User: How does this starting antibody Fv sit on its target, a DUF3791 domain-containing protein from Bacillota?

Target: MNKEAILIIGCMERYRFYKQLSGHEVAELFAHYKLYEYITYFYETISSMGTHCIIRDLDNYINIHTG

Starting design: VH: QVQLVQSGAEVKKPGASVKVSCKASGYTLTHFELHWVRQAPGQGLEWMGRIDPEDGTTKYAPRLQDRVTMTRDTSTSTVYMELSSLRSEDTAVYYCARDLVKISITYWGQGTTVTVSS VL: DVVMTQSPLSLPVTLGQPASISCKSSQSLLDSDGNTDLHWFQQRPGQSPRRLIYKVSNRDSGVPDRFSGSGSGTDFTLKISRVEAEDVGVYYCMQHLQLPLTFGQGTRLEIK

In silico complex, binder last:
Amino acid sequence: MNKEAILIIGCMERYRFYKQLSGHEVAELFAHYKLYEYITYFYETISSMGTHCIIRDLDNYINIHTG
Amino acid sequence: QVQLVQSGAEVKKPGASVKVSCKASGYTLTHFELHWVRQAPGQGLEWMGRIDPEDGTTKYAPRLQDRVTMTRDTSTSTVYMELSSLRSEDTAVYYCARDLVKISITYWGQGTTVTVSS
Amino acid sequence: DVVMTQSPLSLPVTLGQPASISCKSSQSLLDSDGNTDLHWFQQRPGQSPRRLIYKVSNRDSGVPDRFSGSGSGTDFTLKISRVEAEDVGVYYCMQHLQLPLTFGQGTRLEIK
């Protein structure tokens, strides 16, 4: 399994659990804001983060790109 | 299981106010914005406004802006919509609805019937 | 405000036959991220609305594959390939591009 896919799955599961989303909702959200691409592009930085840092980073990215 | 459970039906006289509650369960209230949408008998859906329960900020439909107030109580996981100076045209079913981070409305409350009659 | 216009407003259909509902917006619903912010809701008699389709063509969880959405820009369509008795209700398009959120007038689907 490629390392970017493992990181994406891990980020999705942590985000889903923290926000109490369904699997469908987290997939809808990640696709809408292009978070798969974001996580892949910043792989090295994101892969070193703990759970709370990941949640905060993704929320910040979403907020910057809403609208 | 995400649920939005609204308060019961209300009957009001013209000029009164009504306050409808919407209790969220199955998720943390402050994570998502909530909208209020109403539907007059036999009519379509009309957006009334939205509230961000994290900081309490609101945006209201211009037609209702001077009569509607939306608030929240994070300790009870509840949002409220208050409509003042009621008129017979305000007779409707009032829905709360959860937004998925500005993408779309994904969950609706069961609705609260408000009847305004003299 | 973005005006949403649905056609037809009344749609009697024979069971097992297809149905098609049009929705037109007064301006393009394409946002700056490349998303088209057009969604479809179903309201069965006596019930709250339920989302069917999000972002033009994506079926929501639990929505049968006989429902499909299409369109772009300002012109959108909801199709039901084979109408079933449980499909009776009112269908609304909604735009989420900007506030105020606005809905089409609704299309009442009935079995004739």
């Amino acid at each position: 399994m490629n390392k970017e896919a493992i990181l994406i799955i891990g980020c999705m599961e942590r985000y889903r659990f923290y926000k109490q989303l369904s699997g469908h909702e987290v997939a809808e959200l990640f696709a809408h804001y292009k978070l798969y691409e974001y996580i892949t592009y910043f792989y090295e930085t994101i892969s070193s983060m703990g759970t709370h840092c990941i949640i905060r980073d993704l929320d910040n990215y979403i907020n910057i790109h809403t609208g | 299981q995400v649920q939005l459970v609204q308060s019961g039906a209300e009957v009001k006289k013209p000029g009164a106010s009504v306050k409808v509650s919407c209790k969220a369960s199955g998720y943390t209230l402050t994570h998502f914005e909530l909208h209020w949408v109403r539907q007059a008998p036999g009519q379509g859906l009309e957006w009334m406004g939205r509230i961000d329960p994290e900081d309490g900020t609101t945006k209201y439909a211009p037609r209702l802006q001077d009569r509607v107030t939306m608030t929240r109580d994070t300790s009870t996981s509840t949002v409220y919509m208050e409509l003042s100076s009621l008129r017979s045209e305000d007779t409707a079913v009032y829905y709360c609805a959860r937004d998925l981070v500005k993408i779309s409305i994904t969950y609706w409350g069961q609705g609260t019937t408000v009847t305004v009659s003299s | 405000d973005v005006v949403m216009t649905q056609s037809p407003l009344s749609l009697p259909v024979t069971l097992g036959q297809p149905a098609s509902i049009s929705c037109k917006s007064s301006q393009s619903l394409l946002d700056s991220d490349g998303n088209t912010d057009l969604h479809w809701f179903q309201q069965r008699p006596g019930q709250s609305p339920r989302r069917l389709i999000y972002k033009v063509s994506n079926r929501d969880s639990g929505v049968p594959d006989r429902f499909s959405g299409s369109g772009s820009g300002t012109d959108f369509t909801l199709k039901i390939s084979r109408v079933e008795a449980e499909d009776v209700g009112v269908y609304y398009c909604m735009q989420h591009l900007q506030l105020p959120l606005t809905f089409g007038q609704g299309t009442r689907l009935e079995i004739k």

Advisor: It sits on a largely helical surface. HC and LC mark the binder's heavy and light chains, each numbered sequentially rather than by an antibody scheme. CDR-H3 covers target E25, E28, L29, H32 and Y33, CDR-H1 lies along target Y18 to L21, and the LC loops meet target H32 and K34. Salt bridges join HC R98 to target E25 and LC R51 to target E28. All structures and binding changes here are computed predictions, not laboratory measurements.

User: What happens with HC V101N, T106S and Y107N?

Advisor: HC V101 rests against target L29 and Y33, with a backbone hydrogen bond to the latter, while HC T106 and Y107 graze target E25. The design is a poorer predicted binder than the start and has no reliable pose. A polar amide may suit the hydrophobic patch badly, though the mutations cannot be separated.

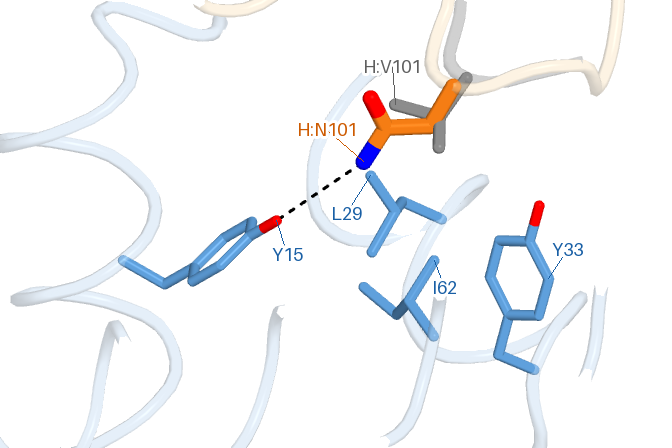
HC V101N near target L29 and Y33, with the old side chain gray, the new one orange and target residues blue. Throughout, dashed lines are the polar contacts of just the one model drawn; the text counts only contacts that most of the models share.

User: What about HC K102V alone?

Advisor: The lysine lies against target T66. Replacing it is expected to reduce affinity sharply. The variant cannot be placed with confidence, but the loop may need lysine's reach or charge.

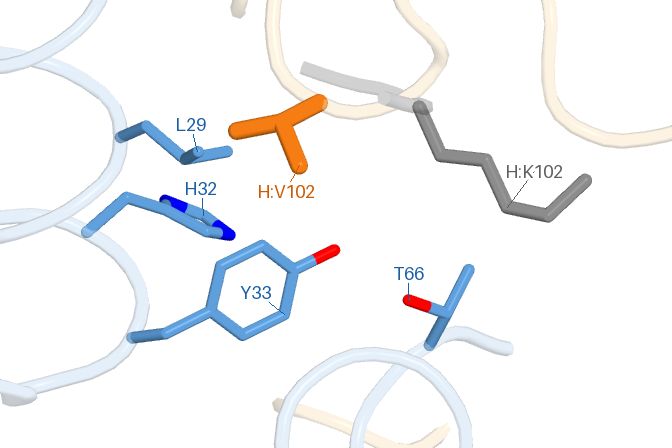
HC K102V with target L29, H32, Y33 and T66.

User: And HC G26S, H31Q and V101Q?

Advisor: HC G26 brushes target Q20, HC H31 packs against target Y18 and K19, and HC V101 covers target L29 and Y33. The modelled interaction gets weaker, and the new contacts are uncertain. An amide at HC 101 is again a possible cause, again mixed with other changes.

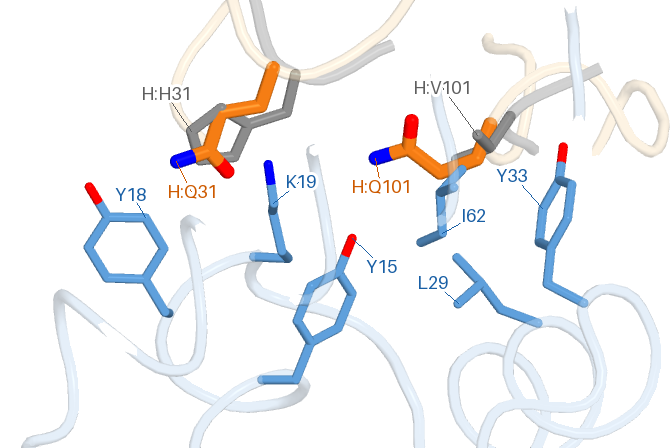
HC V101Q and H31Q with target Y18, K19, L29 and Y33.

User: How do HC Y27H, L100H and K102W fare?

Advisor: HC Y27 skims target Q20, HC L100 lies across target E25 and E28, and HC K102 meets target T66. This is a much poorer predicted binder, without a dependable pose. Losing the lysine could be enough, judging by HC K102V.

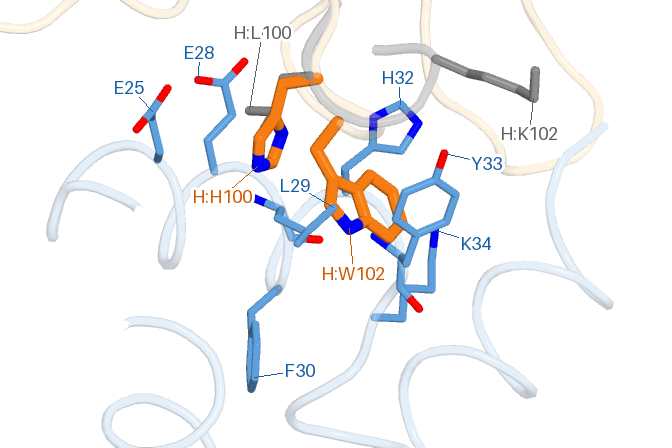
HC L100H and K102W laid onto the starting pose, near target E25, E28 and Y33.

User: What do HC T28H and H31R do alongside LC S61T?

Advisor: HC T28 hydrogen bonds to target Q20 through both backbone and side chain, HC H31 contacts target Y18 and K19, and LC S61 rests on target H24. Together the mutations are expected to reduce affinity. The pose is unresolved, so a lost threonine bond or repulsion between arginine and target K19 is only a possibility.

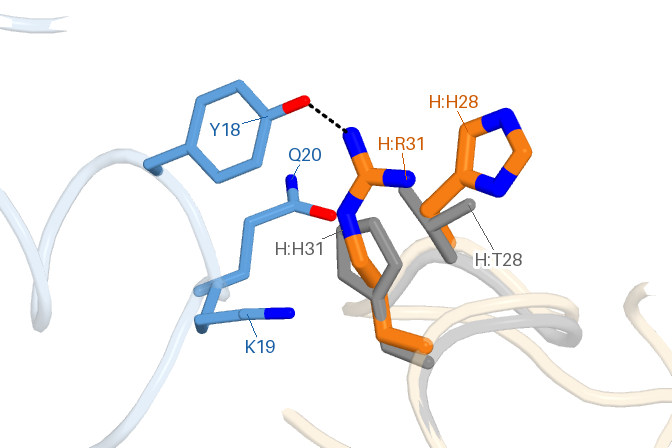
HC H31R and T28H with target Y18, K19 and Q20.

User: What about LC N35E?

Advisor: The asparagine packs against target H32 and hydrogen bonds to its backbone and side chain. With glutamate, the modelled interaction gets weaker. No clear pose emerges, but a carboxylate cannot donate hydrogen bonds as the amide does, which probably matters here.

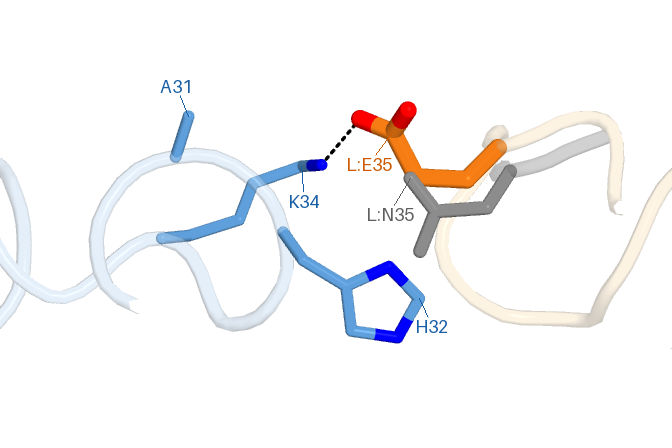
LC N35E with target A31, H32 and K34.

User: And HC H31F and V101A with LC S61T?

Advisor: HC H31 sits on target Y18 and K19, HC V101 on target L29 and Y33, and LC S61 on target H24. This design is a better predicted binder and becomes the current lead, carrying all three mutations forward.

HC F31 keeps the same partners. HC A101 retains target L29 and the backbone bond to target Y33 but stops packing against that ring. LC T61 only grazes target H24, and HC I103 loses its packing with target E28. The contacts do not explain the gain, though a smaller nonpolar residue may let CDR-H3 settle more easily.

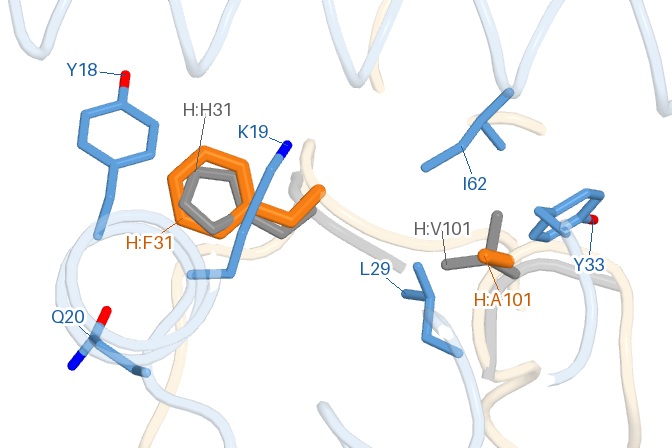
HC V101A and H31F with target Y18, K19, L29 and Y33.

User: From there, what about HC G26A, L100V and K102S?

Advisor: HC G26 is just within reach of target Q20, HC L100 contacts target E25 and E28, and HC K102 contacts target T66. The modelled interaction gets far weaker than the current lead's, with no trustworthy pose. Shortening two CDR-H3 side chains may leave the loop poorly supported.

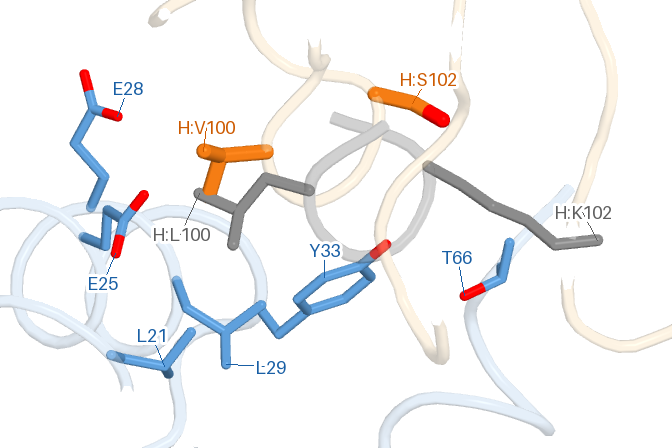
HC L100V and K102S with target E25, E28 and T66.

User: What comes of HC R98S and Y107N with LC D37L?

Advisor: HC R98 forms the salt bridge to target E25, which HC Y107 brushes, and LC D37 lightly touches target H32. The combination is expected to reduce affinity greatly. Its placement is uncertain, but serine cannot supply the salt bridge, a plausible cause.

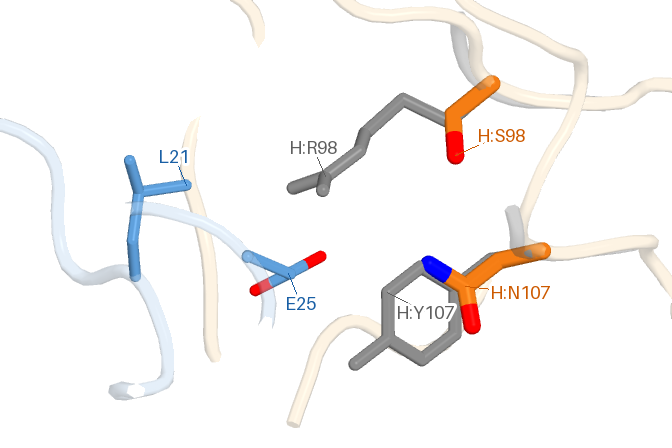
HC R98S and Y107N laid onto the lead's pose, near target L21 and E25.

User: And HC F31H and K102Y with LC N35V?

Advisor: HC F31 packs against target Y18 and K19, and HC K102 against target T66, while LC N35 rests on target H32 and bonds to its backbone. The result is a far poorer predicted binder whose contacts cannot be read reliably. It replaces two residues that are each sensitive alone, the lysine and asparagine, so both may contribute.

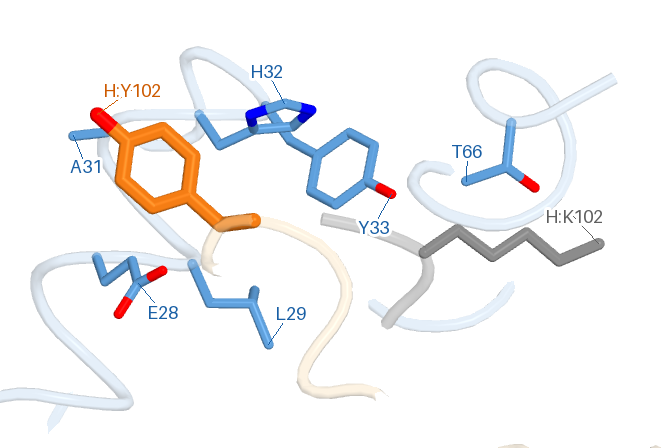
HC K102Y laid onto the lead's pose, near target H32, Y33 and T66.

User: What does LC D33Y do?

Advisor: The aspartate makes a backbone hydrogen bond to target K34. This mutation is expected to enhance affinity greatly, and the design becomes the current lead. LC Y33 packs against target Y33, LC N35 regains a hydrogen bond to the target H32 side chain, and HC K102 loses its packing with target T66. An aromatic ring probably covers the target's tyrosine better than a small charged group can. The gain also suggests that the lysine's value goes beyond that lost contact.

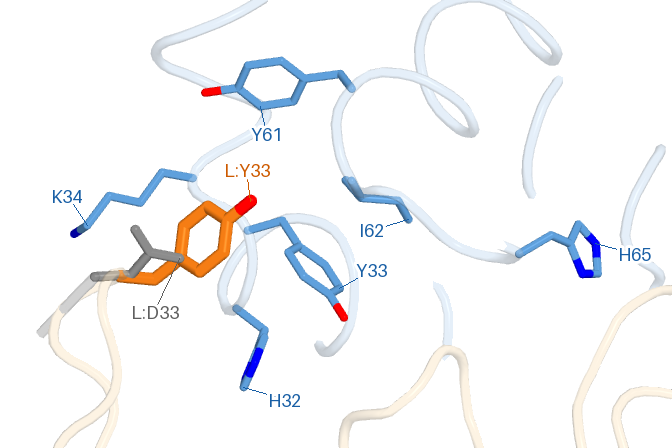
LC D33Y with target H32, Y33, K34 and H65.

User: What about HC I103S?

Advisor: The isoleucine nestles among target L29, H32 and Y33. With serine, the modelled interaction gets much weaker. HC S103 keeps only target H32, and a new contact between LC Y33 and target H65 does not compensate. Nonpolar bulk appears important for filling this spot.

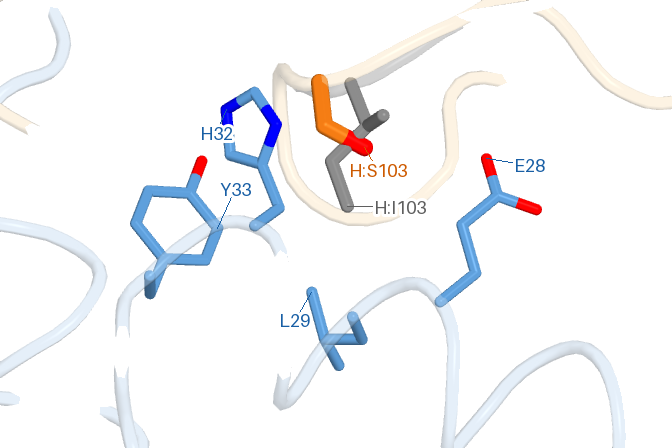
HC I103S with target L29, H32 and Y33.

User: How does HC F32Y fare with LC Y33D and N35D?

Advisor: In the current lead, HC F32 contacts target L21 and I64, LC Y33 meets target Y33, and LC N35 bonds to target H32. This is a much poorer predicted binder, with no settled pose. Undoing the favorable tyrosine and putting an acid at LC 35 could explain it, leaving the effect of HC F32Y unknown.

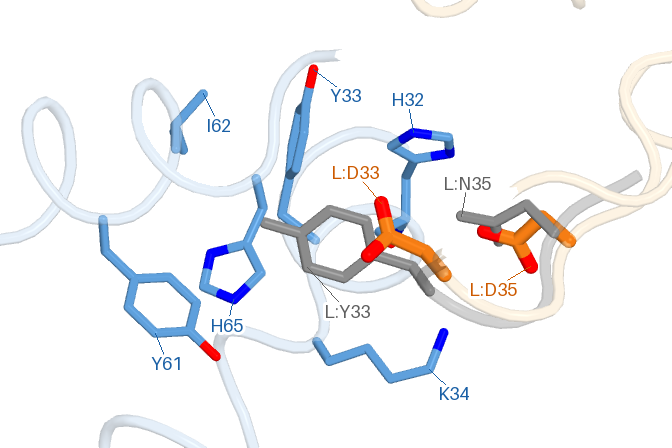
LC Y33D and N35D with target H32, Y33 and K34.

User: And HC E54D and I103E with LC Y54F?

Advisor: HC E54 lies against target H65, and HC I103 against target L29, H32 and Y33. LC Y54 packs against target H24 and E28 and hydrogen bonds to the former. These mutations are expected to reduce affinity steeply. The geometry is uncertain, but burying a charge at HC 103 may be costly, as may losing the tyrosine hydroxyl.

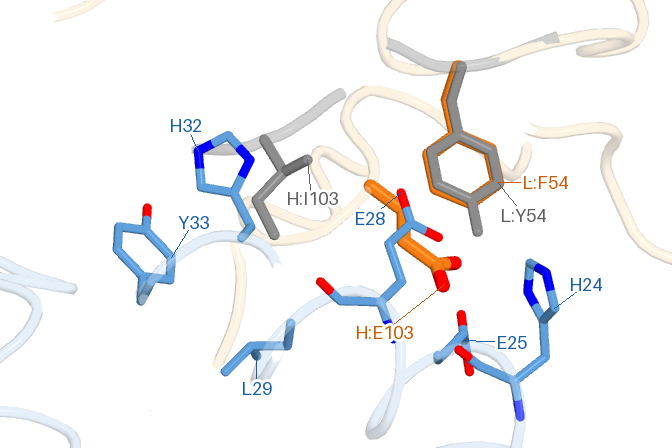
HC I103E and LC Y54F laid onto the lead's pose, near target H24, E28, L29 and Y33.

User: What happens with LC D37Q?

Advisor: The aspartate only skims target H32. The modelled interaction gets weaker. Glutamine touches the same residue just as lightly, so the contacts offer no explanation.

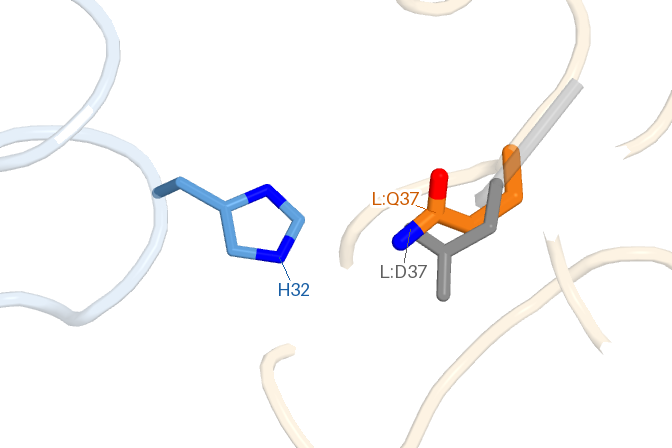
LC D37Q beside target H32.

User: What about HC G26K and T28H with LC Y33I?

Advisor: HC G26 grazes target Q20, HC T28 hydrogen bonds to it, and LC Y33 rests on target Y33. The design is a far poorer predicted binder. HC K26 stays peripheral, and HC H28 keeps only the backbone bond. LC I33 contacts target H32, Y33 and H65 and makes a backbone bond to target K34, while HC K102 regains target T66. Losing the threonine's bond or the aromatic ring may outweigh these added contacts.

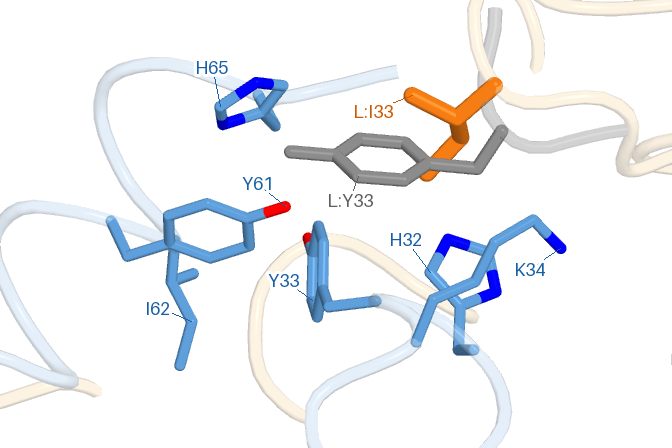
LC Y33I with target H32, Y33, K34 and H65.

User: And HC F31H with LC D37S and K55H?

Advisor: HC F31 packs against target Y18 and K19, and LC D37 brushes target H32. LC K55, hydrogen bonded to target H32 at the start, now only grazes target E28, A31 and H32. The modelled interaction gets stronger, making this the current lead.

HC H31 keeps the same partners, LC S37 has no steady target contact, and LC H55 both packs against and hydrogen bonds to target H32. That closer pairing is a plausible reason, although no design isolates it.

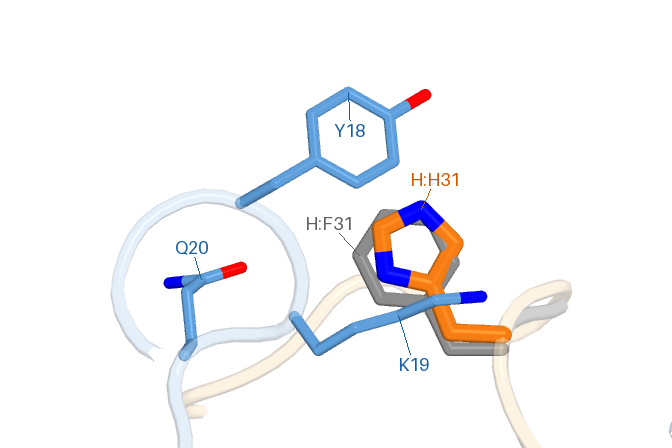
HC F31H with target Y18, K19 and Q20.

User: What do HC F32I and T106Y do with LC T61N?

Advisor: HC F32 now spans target K19, L21 and I64, while HC T106 skims target E25 and LC T61 target H24. The set is expected to reduce affinity markedly, and it gives no reliable pose. Isoleucine may fail to span the ring's patch, or the added tyrosine may crowd CDR-H3.

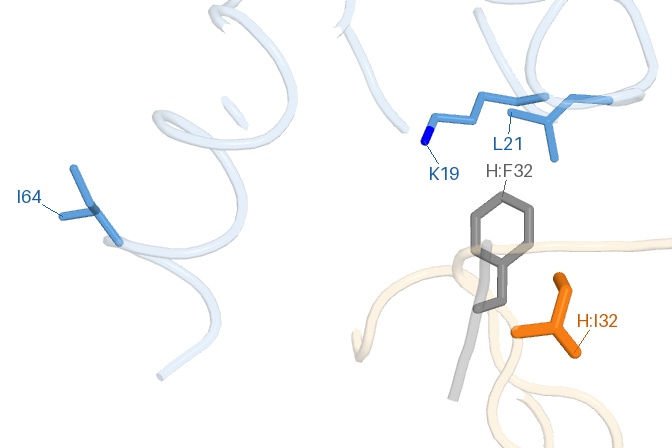
HC F32I with target K19, L21 and I64.

User: Which design is best overall?

Advisor: It is the current lead, with HC V101A and LC D33Y, D37S, K55H and S61T, and with HC 31 back to histidine. It is a far better predicted binder than the start, and its interface is modelled with confidence.

Its sequence: VH: QVQLVQSGAEVKKPGASVKVSCKASGYTLTHFELHWVRQAPGQGLEWMGRIDPEDGTTKYAPRLQDRVTMTRDTSTSTVYMELSSLRSEDTAVYYCARDLAKISITYWGQGTTVTVSS VL: DVVMTQSPLSLPVTLGQPASISCKSSQSLLDSYGNTSLHWFQQRPGQSPRRLIYHVSNRDTGVPDRFSGSGSGTDFTLKISRVEAEDVGVYYCMQHLQLPLTFGQGTRLEIK

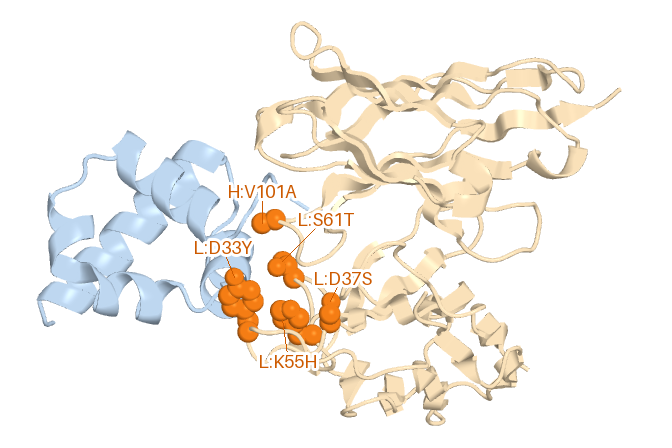
The whole final complex, with the target pale blue, the binder pale orange and side chains that differ from the start as orange spheres.

User: What does this target want from a binder?

Advisor: The predictions favor hydrophobic and aromatic cover over target L29 and Y33, with hydrogen bonds to target H32. Single mutations give the clearest support, for isoleucine at HC 103, tyrosine at LC 33, asparagine at LC 35 and lysine at HC 102. In the best design, that lysine packs against target I64 and bonds to the backbone of target T66.

Combined mutations more tentatively favor a small nonpolar residue at HC 101, leucine at HC 100, histidine at LC 55, threonine at HC 28 for target Q20, and phenylalanine at HC 32 for target L21 and I64. Target E25 and E28 keep their positive partners, HC R98 and LC R51, though the latter is never varied.

The predictions argue against polar residues at HC 103, acids at LC 35, glutamine at LC 37, replacing HC K102 and, less certainly, amides at HC 101.